Mutating an antibody Fv against glutamate--cysteine ligase

The target was glutamate--cysteine ligase from Eubacteriales, possibly one domain of it: MIEYENYGKLESLAELENAIEMGLDIEFLLYDTRYNISWRDNKPFICECPEGVAKFFDTSELLLQRYEVGDNPLKSLWGDMKILSM

The starting Fv (each chain numbered sequentially, with H: and L: marking heavy and light residues and target residues left unprefixed) was: VH: QVQLQESGPGLVKPSETLSVTCTVSGGSVSSKYTTNGWIRQPPGKGLEWIGSIYRNGNTYYNPSLKSRVTISVDTSKNQFSLKLSSVTAADTAVYYCARSTFRFSSFGFISIGLYFDHWGQGTLVTVSS VL: DIQMTQSPSTLSASVGDSVTITCRASQSIDDYLAWYQQKPGKAPKLLIYKADTLESGVPSRFSGSGSGTEFTLTISSLQPDDFATYYCQQADPRLPTFGQGTKLEIK

Co-folded model of the target and the binder:
Amino acid sequence: MIEYENYGKLESLAELENAIEMGLDIEFLLYDTRYNISWRDNKPFICECPEGVAKFFDTSELLLQRYEVGDNPLKSLWGDMKILSM
Amino acid sequence: QVQLQESGPGLVKPSETLSVTCTVSGGSVSSKYTTNGWIRQPPGKGLEWIGSIYRNGNTYYNPSLKSRVTISVDTSKNQFSLKLSSVTAADTAVYYCARSTFRFSSFGFISIGLYFDHWGQGTLVTVSS
Amino acid sequence: DIQMTQSPSTLSASVGDSVTITCRASQSIDDYLAWYQQKPGKAPKLLIYKADTLESGVPSRFSGSGSGTEFTLTISSLQPDDFATYYCQQADPRLPTFGQGTKLEIK
């Protein structure tokens, strides 16, 4: 298990939505798994790093609503995200 | 330090397309933590946001102008541009280009919002026959 | 969209006075609010972001407060340079909106 002492915390779900919509390359830890959210071909995607397959969504809203970690949508987990870079 | 400067014709005829270009100096038009946008001000009136363009190419436009406005970036010239089609006298205004730089702390995010911290000097565009 | 309403529309004051300008949002914007100063013939200048945080280089006589729907800009000990028009702006990255402005005039 790698512990990161230098990470950011989101203040709200709106900050996550805004960061995605602004086109930032977001790397974060959630329950000790590393993820990347970014854009390709005008679609937002999320993948588990380094070997995960990118999952694409039509909108950032759909990404947040439909991508699940365990049985929970990412939208509900924003407070547990440890932001490594944006 | 980053500077923005608008350029374009001062006079546009009704029904034609208004076009203004913003040249960025002292930094990149596509800098990672910035958003570029256009704001206008009719003579003697308040500020109206026209639209913004993000690093990934996403654009957002004022709904009142959305059908007529296009914002684009030319990274090779370090510029971003505004086009507003089918203009009328109501589009007479000073046009400002502006930039918002995101605010971060060493231990987290400070609000990710549009805070326009750099502005061009503005250019008056008059719509008249 | 979120409408921003400033009051008063015009404010007369003397050098040395303290003044307060109010901005109201049509719905909660948390603390996502900016204040700008604009002098005739010049571009707006960012004074305050995130409701209460001074932009670098802005004098400490400027202060902002508020959250939710009610915000104030206070200028203490007015200087001649402070007579200008002031705008609030809610900072939604997808649809920012400005207040209509408050003109601060010398009495």

Every structure and outcome here reflects a computed view of the interface, and none was measured at the bench.

1. The first mutant carried H:Y54->D and H:Y60->P. H:Y54 had rested against M22, while H:Y60 had touched and hydrogen-bonded to E21. For this variant, predicted binding deteriorated relative to the starting baseline. No reliable pose emerged, so I could only infer that losing both rings, or adding an acid near E21, was costly.

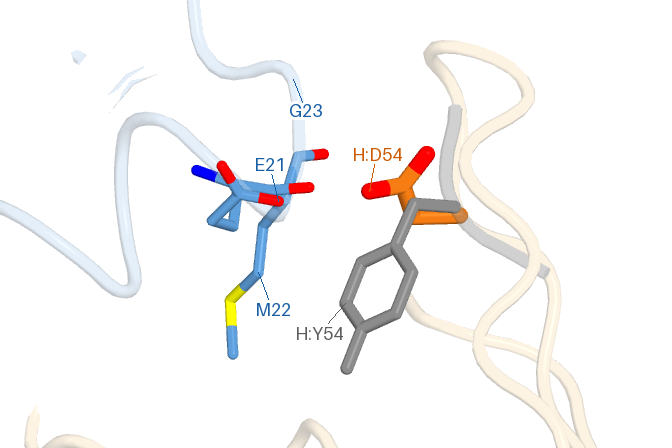
H:Y54->D overlaid on the earlier pose near E21, M22 and G23, with the old side chain gray, the new one orange and target residues blue. The close-ups each come from a single predicted structure, whose polar contacts are dashed; the text counts only contacts that most of the models share.

2. Next came H:R55->K, H:F102->L, H:I112->Q and L:P93->T. H:R55 had grazed the target around G23, and the other three had all leaned on M22 and nearby residues. The variant was predicted to bind worse. Its placement was uncertain, though a more polar surround may have suited the greasy methionine poorly.

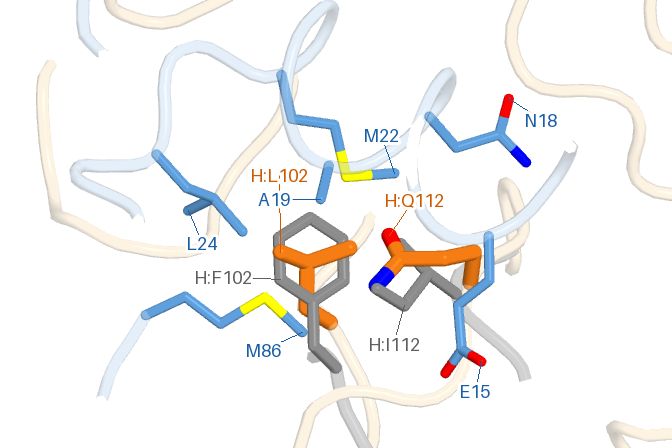
H:I112->Q and H:F102->L near N18, A19, M22 and L24.

3. This mutant paired H:Y33->S with H:F102->Y. H:Y33 had lain against M86 and hydrogen-bonded to its backbone, and H:F102 had covered M22 and L24. Carrying both, the binder improved in modelled binding and became the baseline. H:S33 kept the hydrogen bond, while H:Y102 touched L24 and M86, perhaps replacing the lost ring. Elsewhere H:I112 left M22 and L:D31 approached the like-charged E11, so the contacts did not fully explain the gain.

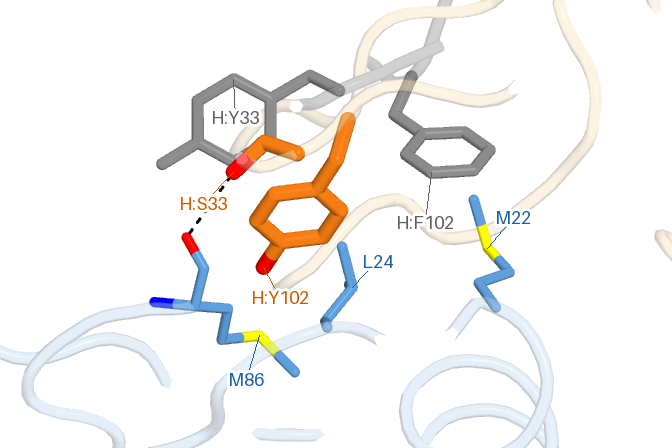
H:F102->Y and H:Y33->S with M22, L24 and M86.

4. The mutations were H:Y54->R, H:N58->S, H:G113->L and L:P93->I. H:Y54 had contacted M22, L:P93 both N18 and M22, and H:N58 had brushed E21; H:G113 had no steady partner. Under these changes, predicted affinity fell sharply. No dependable pose was found; added charge and bulk around M22 were plausible causes.

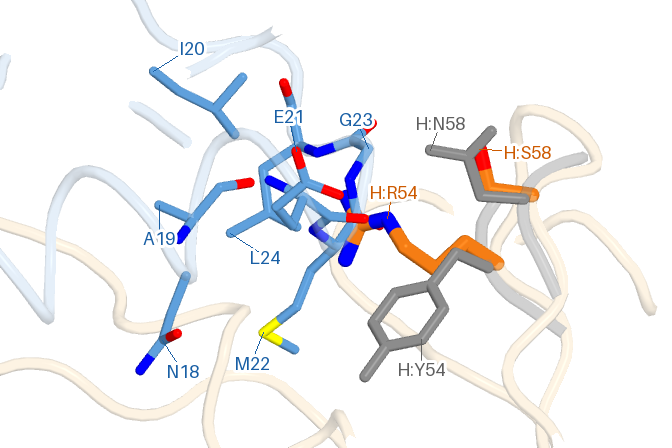
H:Y54->R and H:N58->S overlaid on the earlier pose beside target residues N18 through L24.

5. This mutant combined H:K32->Y, H:T35->N, H:F104->L and H:I110->A. The first two sites had made little or no contact, and H:F104 had touched G8. H:I110 had shared a backbone hydrogen bond with K9 and nestled among K9, L10, I83 and M86. Computed affinity stood about level with the baseline, which was retained. In a shifted pose, H:L104 and H:A110 largely disengaged, but H:Y32 reached L24 and the D25 backbone, and H:R55 bonded to the G23 backbone. Gains may have offset losses.

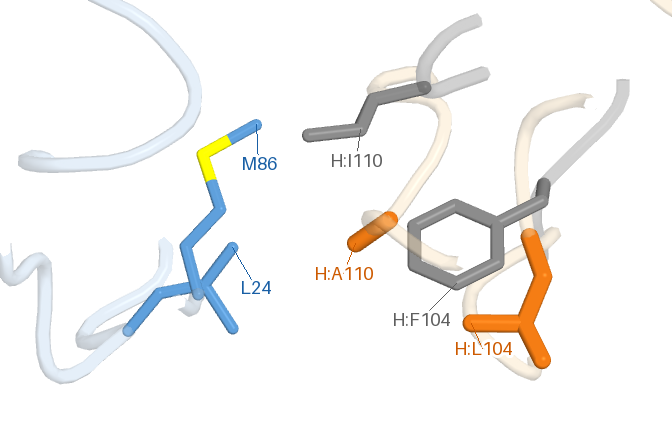
H:I110->A and H:F104->L with L24 and M86, the old binder overlaid on the new pose.

6. H:Y102->L, H:S105->T, H:F109->I and H:I110->P all fell in CDR-H3. H:Y102 had touched L24 and M86, H:F109 had touched K9 and E11, H:I110 had spanned K9, L10, I83 and M86, and H:S105 had been free. Predicted binding improved, and all four were carried forward. H:L102 and H:P110 met M86 and H:I109 met E11, while L:Y32 lost its hydrogen bond to E15. These sparser contacts did not explain the gain; proline may have usefully stiffened the loop.

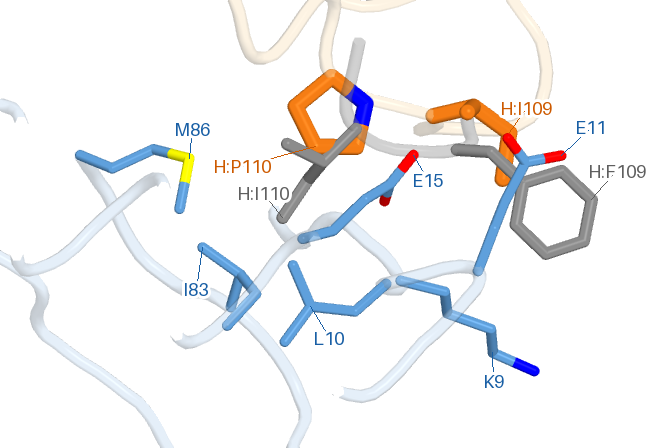
H:I110->P and H:F109->I near K9, E11, I83 and M86.

7. Then came H:Y60->I, H:G108->S, H:P110->I and H:G113->I. H:Y60 had hydrogen-bonded to E21 and H:G108 to the K9 backbone, H:P110 had touched M86, and H:G113 had skimmed M22. The variant was predicted to bind far worse, and it lacked a trustworthy pose. Since earlier baselines had accommodated H:I110, I suspected the lost E21 donor or the replaced glycines.

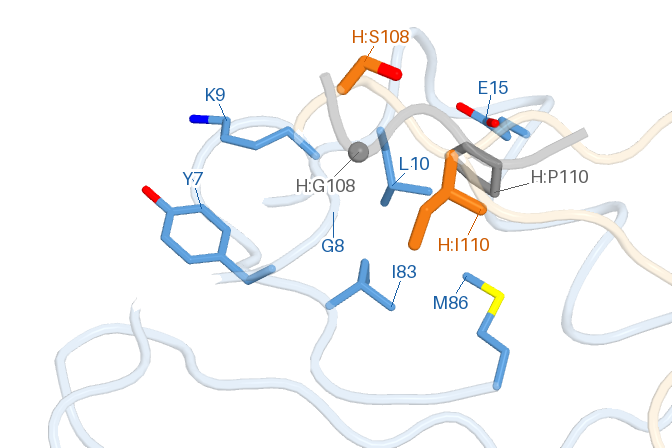
H:P110->I and H:G108->S near G8, K9, I83 and M86.

8. Here H:Y54->R accompanied L:D31->S. The tyrosine had sat on M22, and the aspartate close to E11. With this pair, the binder was severely impaired in modelled binding and could not be placed reliably. Removing a repulsion should have been benign, which pointed toward arginine being a poor partner for M22.

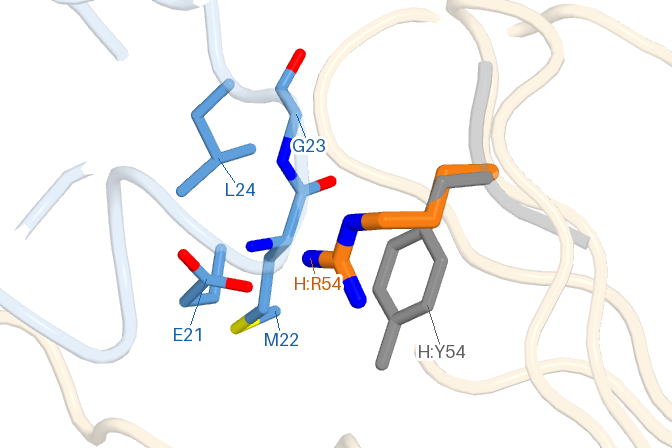
H:Y54->R overlaid on the earlier pose near E21, M22, G23 and L24.

9. H:N58->R and H:P110->G replaced an asparagine that had brushed E21 and W39 and the proline on M86. Under these mutations, expected affinity went down. H:R58 formed a salt bridge with E21 and lay against W39, whereas H:G110 only grazed E15. A looser loop and the lost M86 contact may have outweighed the new bridge.

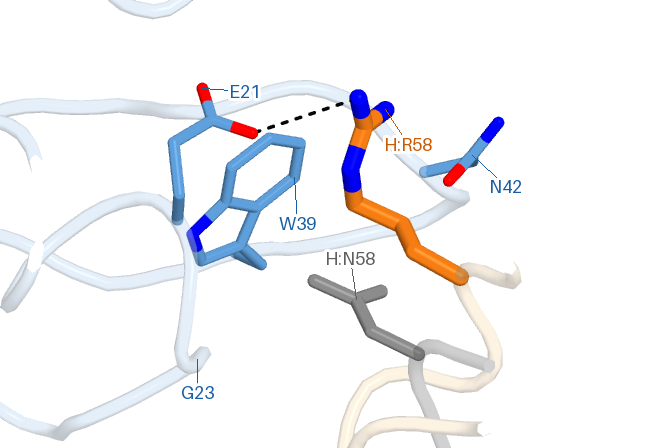
H:N58->R with E21, G23, W39 and N42.

10. This mutant carried H:Y54->F, H:Y60->H, H:S106->H and L:Y32->F. The tyrosines had engaged M22, E21 and E15 respectively, and the serine had no lasting contact. Predicted affinity stood far above the baseline, so this mutant replaced it. H:F54 stayed on M22, H:H60 still hydrogen-bonded to E21, H:H106 remained free, and L:F32 covered A14 as well as E15. Shedding hydroxyls where rings mainly packed may have eased burial, but no mutation was tested alone.

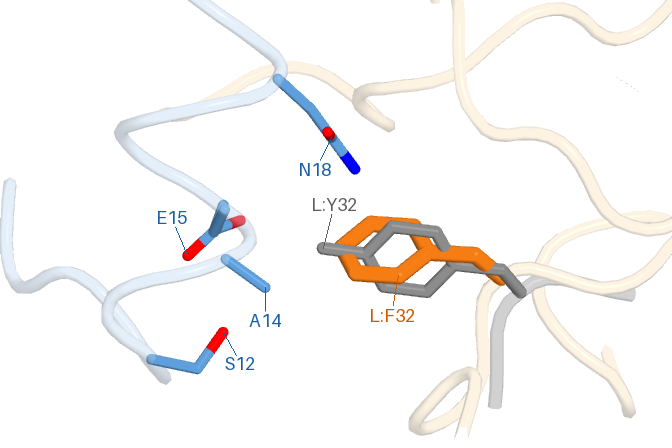
L:Y32->F with S12, A14, E15 and N18.

11. H:S100->N and L:D30->E altered a serine with no steady contact and an aspartate just reaching S12 and A14. For this variant, computed binding improved, and both mutations joined the baseline. L:E30 hydrogen-bonded to S12, and H:N100 lightly touched M22. Glutamate's extra methylene probably supplied the reach, although either change could have helped.

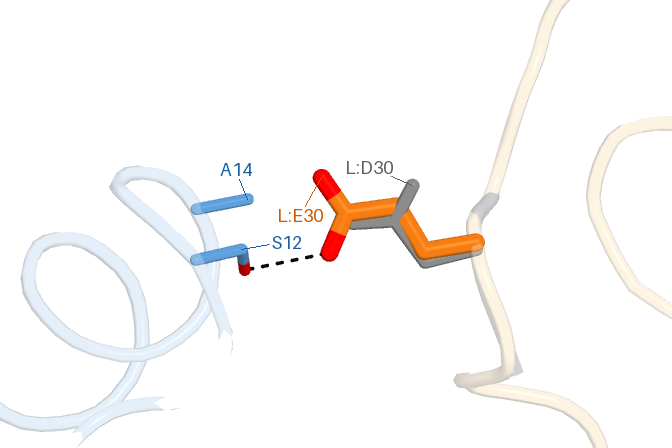
L:D30->E beside S12 and A14.

12. The next pair was H:P110->H and L:K50->R. The proline had rested on M86, and the lysine had formed a salt bridge with E11. The variant bound worse in the prediction. L:R50 kept the bridge, but H:H110 disengaged, H:I109 left K9, and L:R94 lost its hydrogen bond to N18. A reshaped CDR-H3 seemed the likelier cause.

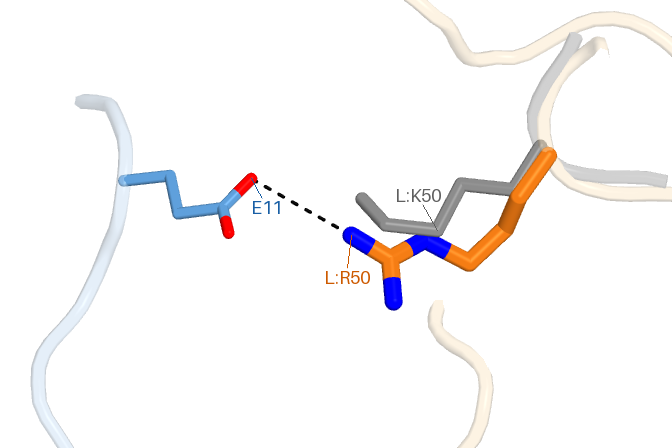
L:K50->R beside E11.

13. H:L114->Y came with L:P93->I. The leucine had skimmed M22, and the proline had fitted against N18, E21 and M22. Carrying these, the binder was greatly impaired in predicted binding. H:Y114 found no steady partner. L:I93 kept the proline's contacts, yet L:R94 lost N18 and E21, and H:R55 left G23. Proline may have been holding CDR-L3 in shape for its neighbor.

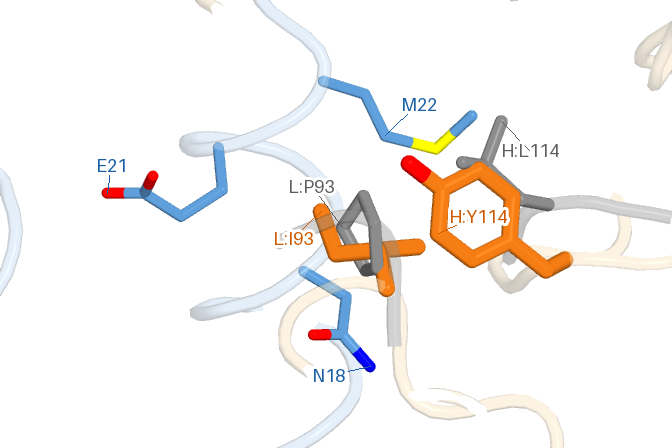
L:P93->I and H:L114->Y with N18, E21 and M22.

14. H:G113->A and L:F32->G changed a glycine at the edge of M22 and the ring covering A14 and E15. Under them, modelled affinity dropped. Neither new residue held a contact, and the L:E30 bond to S12 and L:K50 bridge to E11 disappeared, although CDR-H2 gained contacts with E21. The ring had probably helped seat the light chain.

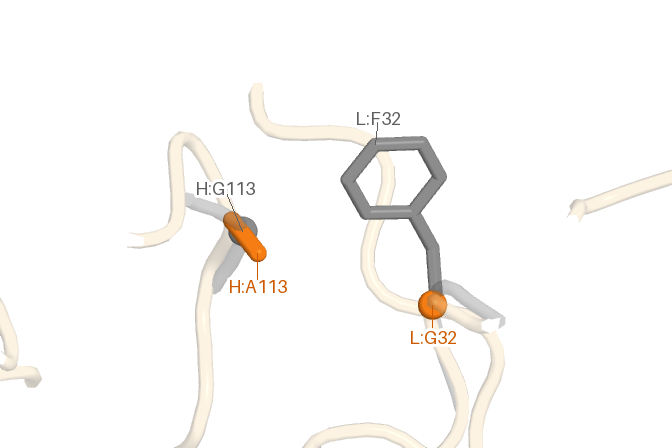
L:F32->G and H:G113->A, the old binder overlaid on the new pose, with no target residue near enough to draw.

15. This mutant combined H:I109->V, L:F32->L, L:K50->R and L:R94->E. H:I109 had touched G8, K9, I83 and M86; L:F32, A14 and E15; and L:K50, E11. L:R94 had bridged to E17, hydrogen-bonded to N18 and leaned on E21. Predicted affinity stood far below the baseline. H:V109 lost only K9, but L:L32 and L:R50 came away, and L:E94 merely grazed N18 and E21. Reversing a charge beside the acidic E17 and E21 was my main suspect.

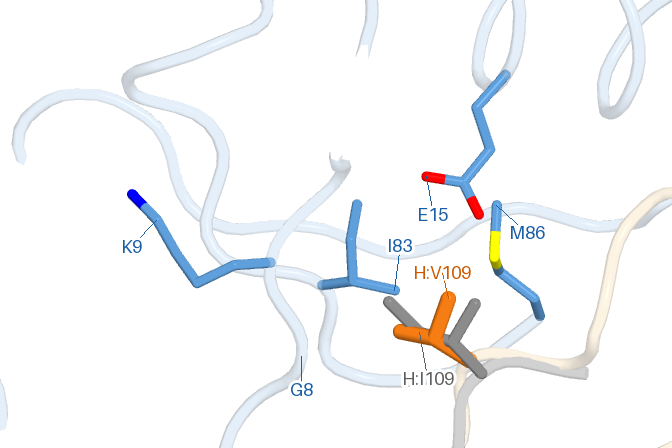
H:I109->V with G8, K9, I83 and M86.

16. The mutations were H:R55->K, H:F107->K, L:F32->L and L:P93->S. H:R55 had lain along G23 and L24, H:F107 on Y7 and G8, and the light residues along the helix from A14 to M22. Binding was predicted to deteriorate. H:K55 kept L24, while H:K107 and L:L32 made only glancing contact. L:S93 hydrogen-bonded to N18 as L:R94 lost that bond, a trade that apparently could not repay the lost aromatic packing.

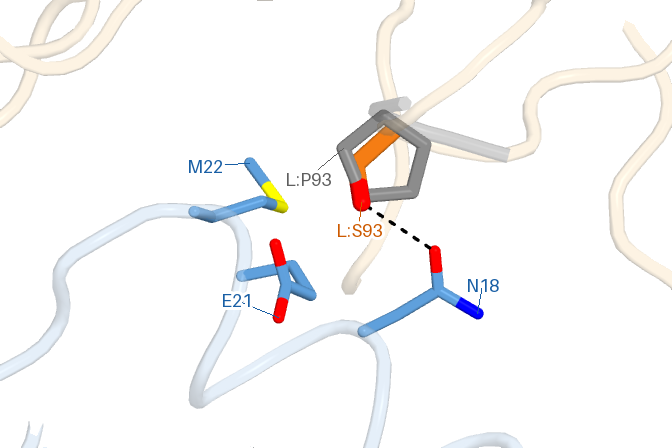
L:P93->S with N18, E21 and M22.

17. H:H60->K and L:P93->W replaced the histidine bonded to E21 and the proline against N18, E21 and M22. This variant was expected to bind much worse. H:K60 made a salt bridge with E21, but L:W93 engaged only N18, and L:R94 again lost N18 and E21. Tryptophan was probably too bulky to preserve the fit of CDR-L3.

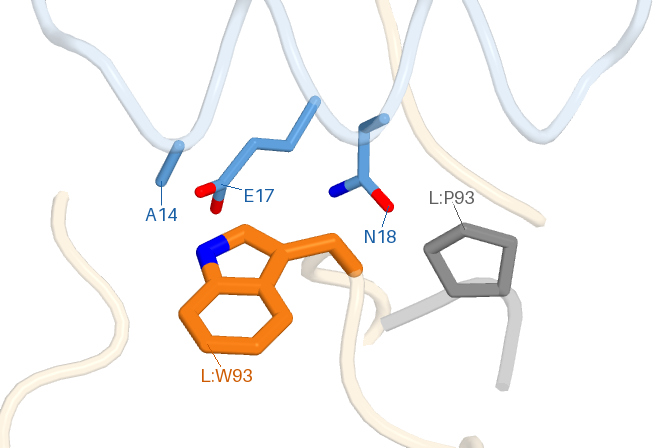
L:P93->W near A14, E17 and N18, the old binder overlaid on the new pose.

18. H:R55->L and H:F107->I changed the arginine along G23 and L24 and the ring on Y7 and G8. Carrying them, the binder was essentially unchanged in computed binding, and the baseline stayed. H:L55 retained G23 and H:I107 retained both partners, suggesting that nonpolar bulk sufficed at these sites.

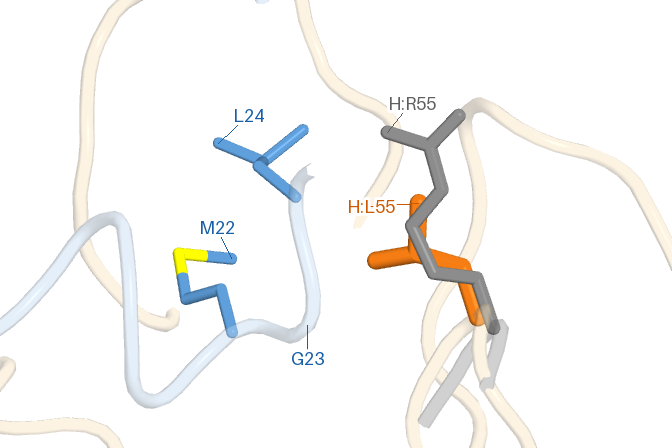
H:R55->L with M22, G23 and L24.

The best design overall was mutant 11, which accumulated the mutations of mutants 3, 6, 10 and 11 and had a confidently modelled interface. It was predicted to bind far better than the start: VH: QVQLQESGPGLVKPSETLSVTCTVSGGSVSSKSTTNGWIRQPPGKGLEWIGSIFRNGNTHYNPSLKSRVTISVDTSKNQFSLKLSSVTAADTAVYYCARNTLRFTHFGIPSIGLYFDHWGQGTLVTVSS VL: DIQMTQSPSTLSASVGDSVTITCRASQSIEDFLAWYQQKPGKAPKLLIYKADTLESGVPSRFSGSGSGTEFTLTISSLQPDDFATYYCQQADPRLPTFGQGTKLEIK

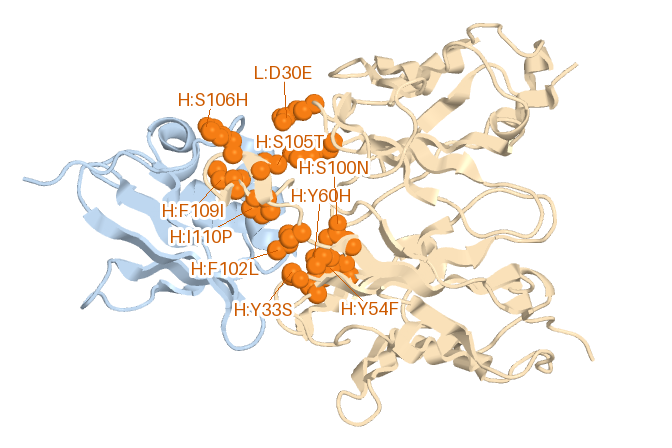
The final complex, with the target pale blue, the binder pale orange and side chains differing from the start as orange spheres.

Taken together, the predictions favored nonpolar packing along the target's A14 to M22 helix: phenylalanine at H:54 on M22 and at L:32 on A14 and E15, isoleucine at H:112, and proline at L:93. Around these they favored polar partners, with L:R94 meeting E17 and N18, L:K50 meeting E11, H:H60 meeting E21 and L:E30 reaching S12. In CDR-H3, hydrophobic H:L102, H:F107, H:I109 and H:P110 covered L24, Y7 to K9, I83 and M86, and both H:55 and H:107 tolerated aliphatic replacements.

The predictions disfavored charge at H:54, an acid at L:94, loss of the ring at L:32, and replacement of L:P93 or H:G113. New salt bridges to E21 did not rescue mutants that lost packing elsewhere. Because every mutant carried several mutations, each of these preferences remained an inference.